The starting design is an 89-residue minibinder that rests two helices against a putative pre-16S rRNA nuclease from a Planctomycetota bacterium.

Target: MSQQAPPSAPPPPPPGKVLAVDPGERRIGFAISDPERKFSFPLTQIERTTPERDAIRVIELVKEERVVLIVVGLPLLGRGEEGASADRARALGTWLAQVTGLPIVYCDESYSTRLAEKKLWAAGLSHAQRKARRDAVAAQGILETWIESGCPEGRPDSAGP

Starting design: GLSPAEREAAKNRRRAKEQMAYALGALEVAARAGNERKLEKLVAMLEYASETAKDEDYRRRFRELYRQVKAAFDRGDYDEILRVVKYFQ

The two are predicted to dock like this:
């Protein structure tokens, strides 16, 4: 006869990996979180080609990494104003939602590229190696900011998936 | 060409190599800035990578990097963190 306290409930599953996206005119940077959303890592960057080819690459990334949420960097002007870069970020977010079917959130971010360059200089990489990684490291900065802000998802929702 | 298993292993090694290069650069920036909070998060990230990296050689490298950086961080010795980073580059 069991007289012990009931076994503790199984731990809840982790909330799932988040893909951060640094929108650029010619390239898109990507970063990925761990499933518990504690850390962020640069993942890759792609050169923009056609929407069809870009979609294939993004769908492959989302599937391979088992992404459940996408964070898009939203560059703002001073005092929170949006300009052409923010319009581009929002257009990318809309496209990502259509392509992946995943929820999209935005994170204020306006200077990740400069910090990314500083980190890449410190890593001892050549100029070509830094250029090849700059946008992924900028995306990592976006994801880091989002995580440090408490992983805000925008709307309060009932139980998750 | 490469088998599916060999392609996966090459991808895992490349990813771990990129993660270590990133970690070393981030450690250097944070240590030079005296950014204790950032260093603390990076130490935790190194521990995570030492447990989860899929490439076995890089998992061991992350473990050694973690041990040395954490010891230096716990002593508040940021110059030692910079020396460790240089050694691993």
């Amino acid at each position: 006869m069991s007289q012990q306290a009931p076994p503790s409930a199984p731990p809840p599953p982790p909330p799932g990996k988040v893909l951060a996206v640094d929108p650029g005119e010619r390239r898109i940077g990507f970063a990925i979180s761990d499933p518990e959303r504690k850390f962020s890592f640069p993942l890759t960057q792609i050169e923009r080609t056609t929407p069809e080819r870009d979609a294939i690459r993004v769908i492959e990334l989302v599937k391979e990494e088992r992404v459940v949420l996408i964070v898009v960097g939203l560059p703002l002007l001073g005092r929170g104003e949006e300009g052409a870069s923010a319009d581009r970020a929002r257009a990318l977010g809309t496209w990502l939602a259509q392509v992946t079917g995943l929820p999209i959130v935005y994170c204020d971010e306006s200077y990740s590229t400069r910090l990314a360059e500083k980190k890449l200089w410190a890593a001892g990489l050549s100029h070509a190696q830094r250029k090849a990684r700059r946008d992924a490291v900028a995306a990592q900065g976006i994801l880091e900011t989002w995580i440090e802000s408490g992983c805000p998802e925008g709307r309060p929702d009932s139980a998750g998936p | 060409g490469l088998s599916p298993a060999e392609r996966e292993a090459a991808k895992n090694r490349r990813r771990a190599k990129e993660q270590m290069a990133y970690a070393l650069g981030a450690l250097e920036v944070a240590a030079r800035a005296g950014n204790e909070r950032k260093l603390e998060k990076l130490v935790a990230m190194l521990e995570y990578a030492s447990e989860t990296a899929k490439d076995e050689d890089y998992r061991r490298r992350f473990r050694e990097l973690y041990r040395q950086v954490k010891a230096a961080f716990d002593r508040g010795d940021y110059d030692e963190i910079l020396r460790v980073v240089k050694y691993f580059q």

The binder's first helix runs from the target's acidic E64 and E65, past F41 and P42, to K118, K119 and A122. Its second helix covers the target's F39 and F41 and offers lysines to E144 and E148. All structures and binding effects here, however plausible, are computed predictions and not measurements.

Each round mutates the template, meaning the best design so far, and is judged against it.

## Round 1: V29A and M45F

Together, V29A and M45F are predicted to reduce affinity sharply. In the template, V29 on the first helix packs against the target's K118 and K119, while M45 on the second lies against F39 and F41. The variant has no reliable bound structure. Shrinking one contact while stiffening another may spoil the fit, but the effects cannot be separated, and both mutations are dropped.

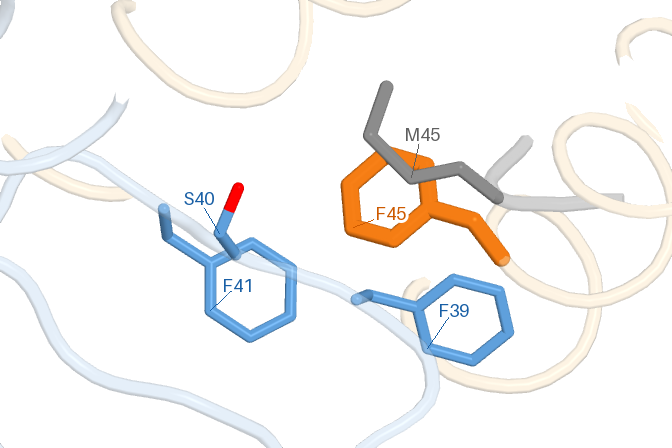
M45F beside target F39, S40 and F41, with the old side chain gray, the new one orange and the target's residues blue. Throughout, dashed lines are the polar contacts of just the one model drawn; the text counts only contacts that most of the models share.

## Round 2: V29L

The computed verdict on V29L is neutral for binding. Leucine keeps valine's contacts with the target's K118 and K119 and also reaches A122. The hydrocarbon stems of lysines can evidently accommodate either side chain, but the extra reach brings no clear benefit. The template keeps valine.

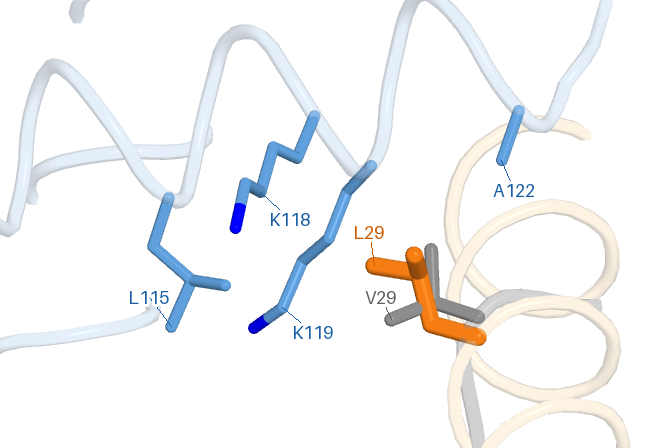
V29L with target L115, K118, K119 and A122.

## Round 3: A21G and M45F

With A21G and M45F, the binder's modelled hold on the target loosens. Position 21, on the first helix, only grazes the target's A123 as either alanine or glycine, and F45 meets the same F39 and F41 as methionine does. The contacts thus leave the loss unexplained. Glycine may weaken the helix, or the rigid ring may fit less well than methionine. Neither is kept.

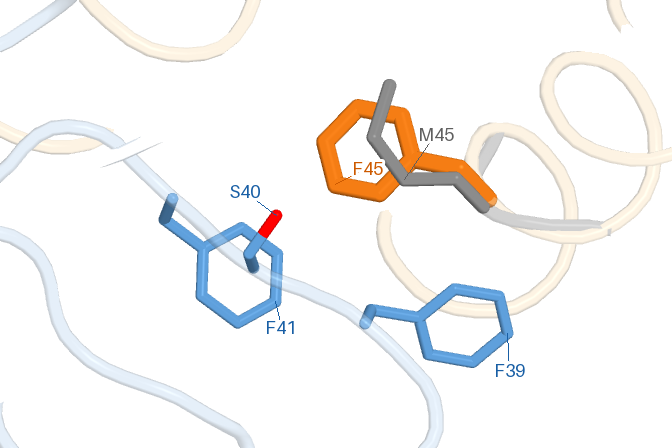
M45F with target F39, S40 and F41.

## Round 4: Y22K

In predicted binding, Y22K is a large step backward. The binder's Y22, midway along the first helix, packs against the target's P42, V137 and Q140 and hydrogen-bonds to K119 and Q140. With lysine, no dependable pose emerges. A likely reason is that it brings a positive charge into a partly nonpolar site next to the target's own K119. Tyrosine stays.

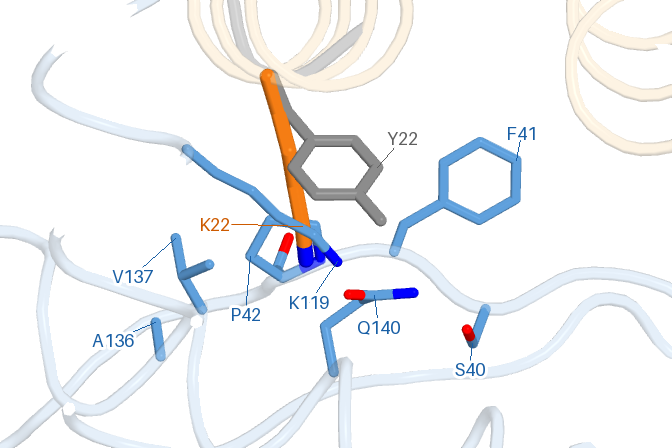
Y22K, laid onto the earlier design's pose, with target residues including P42, K119, V137 and Q140.

## Round 5: E28I

The expected consequence of E28I is stronger binding. Both side chains pack against the target's A122 from the first helix. Alanine offers a carboxylate no charged partner, so isoleucine probably suits this small nonpolar surface better. E28I enters the template.

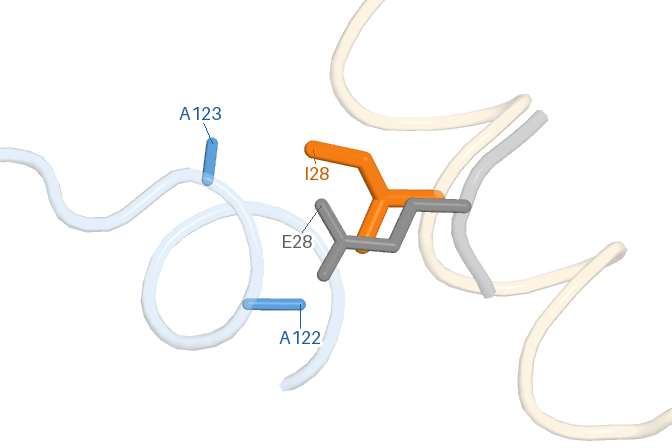
E28I with target A122 and A123.

## Round 6: E18D and R32E

The variant carrying E18D and R32E gains a great deal of predicted affinity. The shorter D18 preserves glutamate's packing and salt bridge with the target's R133. Position 32, farther along the first helix, has no lasting target contact before or after. Elsewhere, the binder's R15 adds a salt bridge to E64.

These contacts only partly explain so large a gain. Aspartate may seat the helix differently, or the charge reversal may suit the target's basic K118 and K119 from a distance. Neither mutation can be credited alone, and both are carried forward.

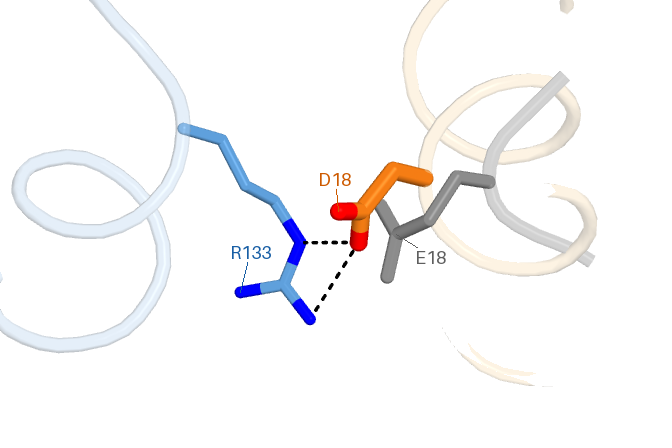
E18D with target R133.

## Round 7: K38E

K38E is predicted to reduce affinity. On the second helix, K38 forms a salt bridge with the target's E144, and glutamate replaces that attraction with two neighboring negative charges. The binder's Y22 gains a hydrogen bond to K119, but its R15 loses the bridge to E64 and its Q89 loses a hydrogen bond to the backbone of A123. Repulsion plausibly shifts the whole interface, and lysine is retained.

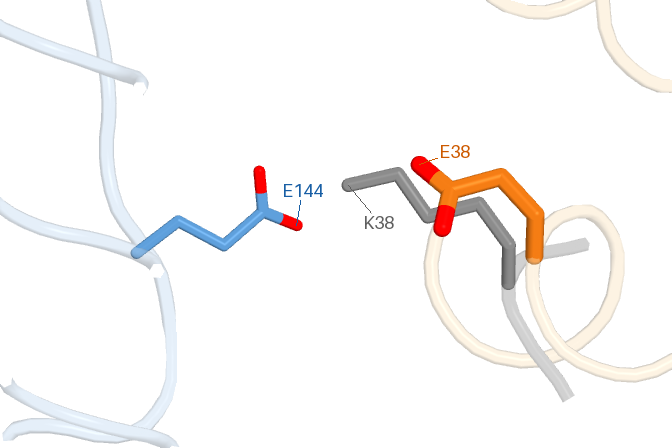
K38E with target E144.

## Round 8: A44Y and Y48E

The computed verdict on A44Y with Y48E is strongly destabilizing for binding. On the template's second helix, A44 touches the target's F39, and Y48 packs against D34, F39 and F41. The variant cannot be placed on the target with confidence. Tyrosine may be too bulky at 44, while glutamate at 48 removes an aromatic surface and puts an acid near D34. Either could be responsible, and both are discarded.

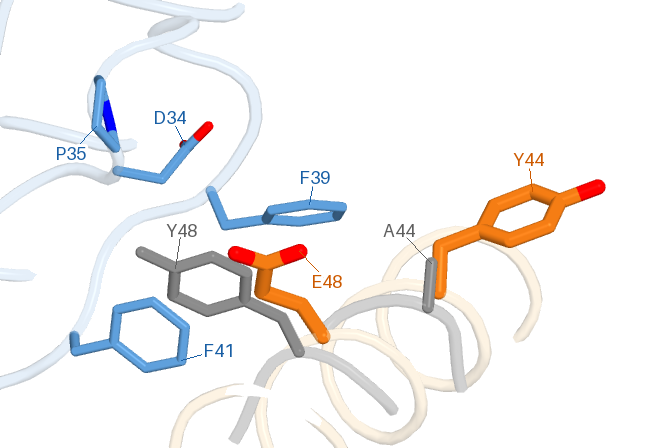
A44Y and Y48E with target D34, P35, F39 and F41.

## Round 9: K11D and K54S

With K11D and K54S, the predicted grip on the target weakens. K11, early in the first helix, pairs with the target's E64, whereas aspartate makes no lasting contact. The binder's R15 also loses its packing on L43 and its bridge to E64, although an unfavorable approach of the binder's E8 to E64 disappears. Loop position 54 has no persistent target contact in either form. The lost charge pairing is the likelier cause, though it is not isolated. The template stands.

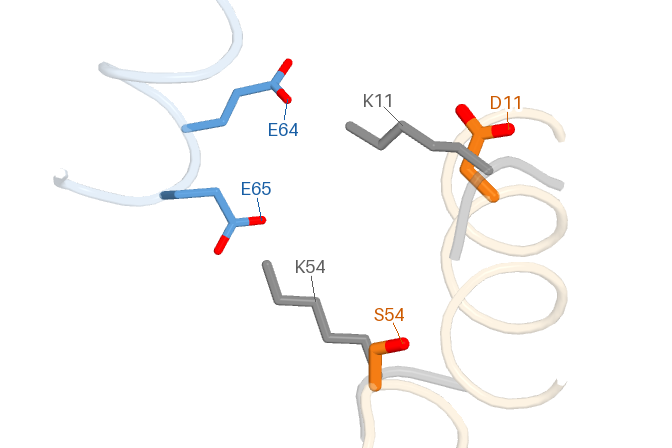
K11D and K54S, with target E64 and E65.

## Round 10: R15K

In modelled binding, R15K is a step backward. From the first helix, arginine packs against the target's L43 and bridges both E64 and E65. Lysine keeps only the E65 bridge, and relief of the repulsion between binder E8 and target E64 does not compensate. Charge alone seems insufficient here: arginine's broad guanidinium group can engage two acids at once. R15 stays.

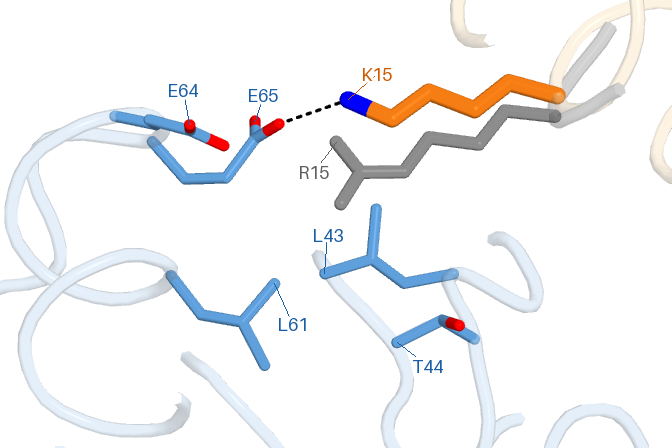
R15K with target residues including L43, E64 and E65.

## Round 11: K41Q

The expected consequence of K41Q is weaker binding. The binder's K41, on the second helix, forms a salt bridge with the target's E148, while neutral glutamine merely brushes F39, E144 and E148. The binder's K38 picks up a bridge to E148, yet this acidic pair appears better served by two positive charges. The mutation is dropped.

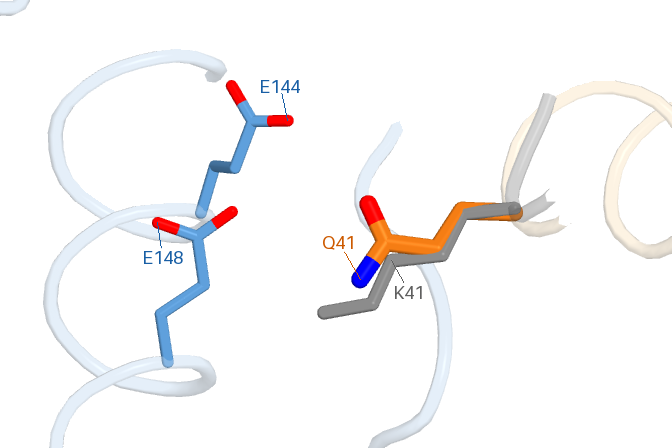
K41Q with target E144 and E148.

## Round 12: Y48V and K54L

The variant with Y48V and K54L loses much of its predicted affinity. Tyrosine at 48 spans the target's D34, F39 and F41, but valine reaches only F39. Position 54 again makes no stable target contact. Read alongside round 8, this suggests that the site needs a large ring, although both rounds include a second mutation. Neither change is kept.

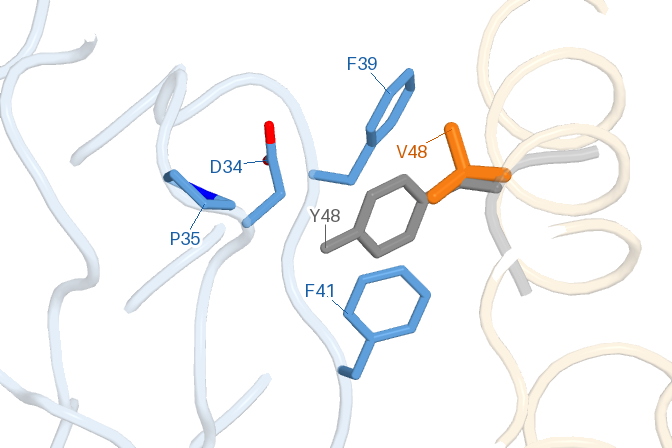
Y48V with target D34, P35, F39 and F41.

## Round 13: A21I and Y22F

Together, A21I and Y22F are predicted to enhance affinity. In the current template, A21 packs against the target's L125, and isoleucine offers that leucine more nonpolar surface. F22 retains tyrosine's packing with P42, K119, V137 and Q140 while giving up the hydrogen bond to Q140. Better hydrophobic packing may explain the gain, but it cannot be assigned to either mutation alone. Both join the template.

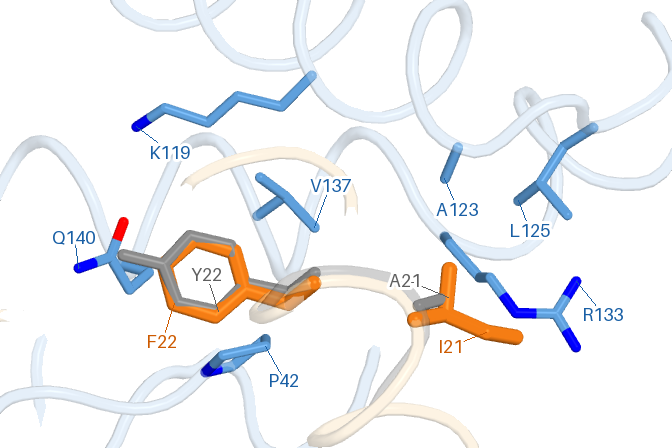
A21I and Y22F with target residues including P42, K119, L125, V137 and Q140.

## Round 14: F22S

The computed verdict on F22S is neutral for binding. Of phenylalanine's four packing partners on the target, serine keeps only P42, but it hydrogen-bonds to Q140, and the binder's I21 now packs against R133. These gains may offset the lost ring. An aromatic residue is therefore not essential in this template, which supports charge as the trouble with Y22K. The template keeps F22.

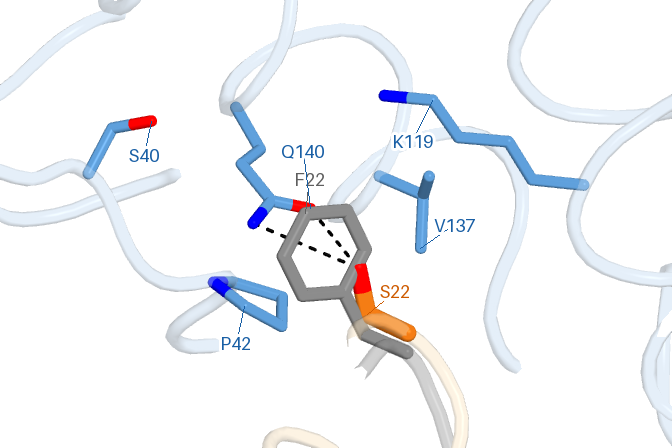
F22S with target S40, P42, K119, V137 and Q140.

## Round 15: Q19H and F22Y

With Q19H and F22Y, the binder's modelled hold slackens. On the first helix, H19 keeps glutamine's packing against the target's F41 and adds a hydrogen bond to the backbone of P42. Y22 regains its bond to Q140 but loses contact with V137. The binder's R15 also loses its bridge to E64, and D18 no longer packs against R133. The new hydrogen bonds may come at the price of a shifted helix, though either mutation could cause that. Both are dropped.

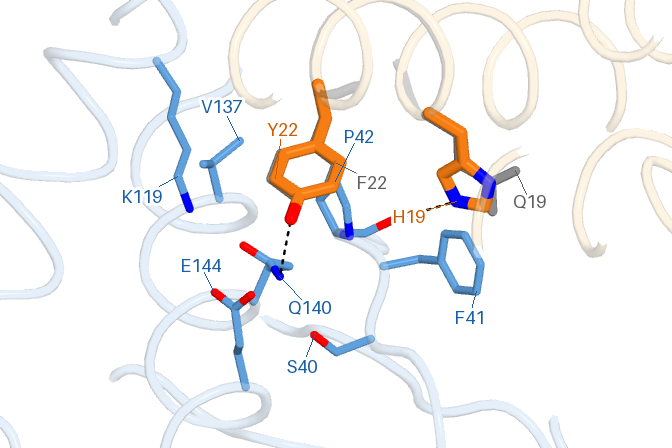
Q19H and F22Y with target residues including F41, P42, V137 and Q140.

## The final design

The best design is the template from round 13, carrying E18D, A21I, Y22F, E28I and R32E. It has a confidently modelled interface and is predicted to bind far better than the starting design.

Final design: GLSPAEREAAKNRRRAKDQMIFALGALIVAAEAGNERKLEKLVAMLEYASETAKDEDYRRRFRELYRQVKAAFDRGDYDEILRVVKYFQ

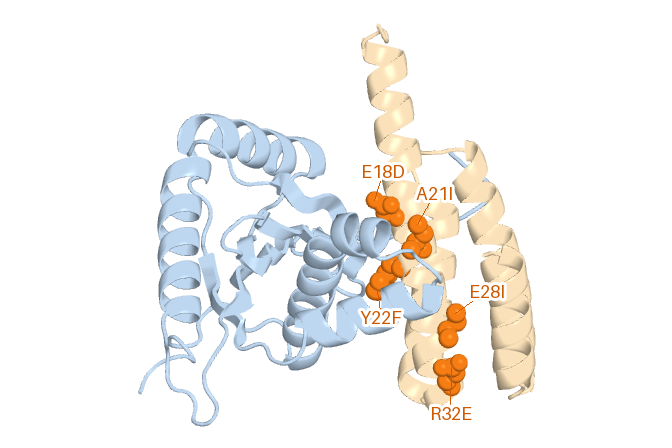
The whole final complex, with the target pale blue, the binder pale orange and the side chains that differ from the start as orange spheres.

## What this target wants

The predictions favor positive charges facing the target's two acidic patches: binder K11 and R15 at E64 and E65, and binder K38 and K41 at E144 and E148. Position 15 does better with arginine than lysine. An acid at binder position 18 pairs with the target's R133, with D18 favored in combination with E32.

Between these charges, the models favor nonpolar packing. Binder I28 suits the target's A122, and valine or leucine at 29 suits the stems of K118 and K119. Binder I21, against L125, is favored together with F22, although serine is tolerated at 22. The target's F39 and F41 are best covered, among the variants tried, by the binder's original Q19, A44, M45 and Y48.

The predictions argue against lysine at binder position 22 and against removing or reversing the charges that face the acidic patches. Less certainly, because these changes come in pairs, they disfavor glycine at 21, bulk at 44, phenylalanine at 45 and loss of the ring at 48.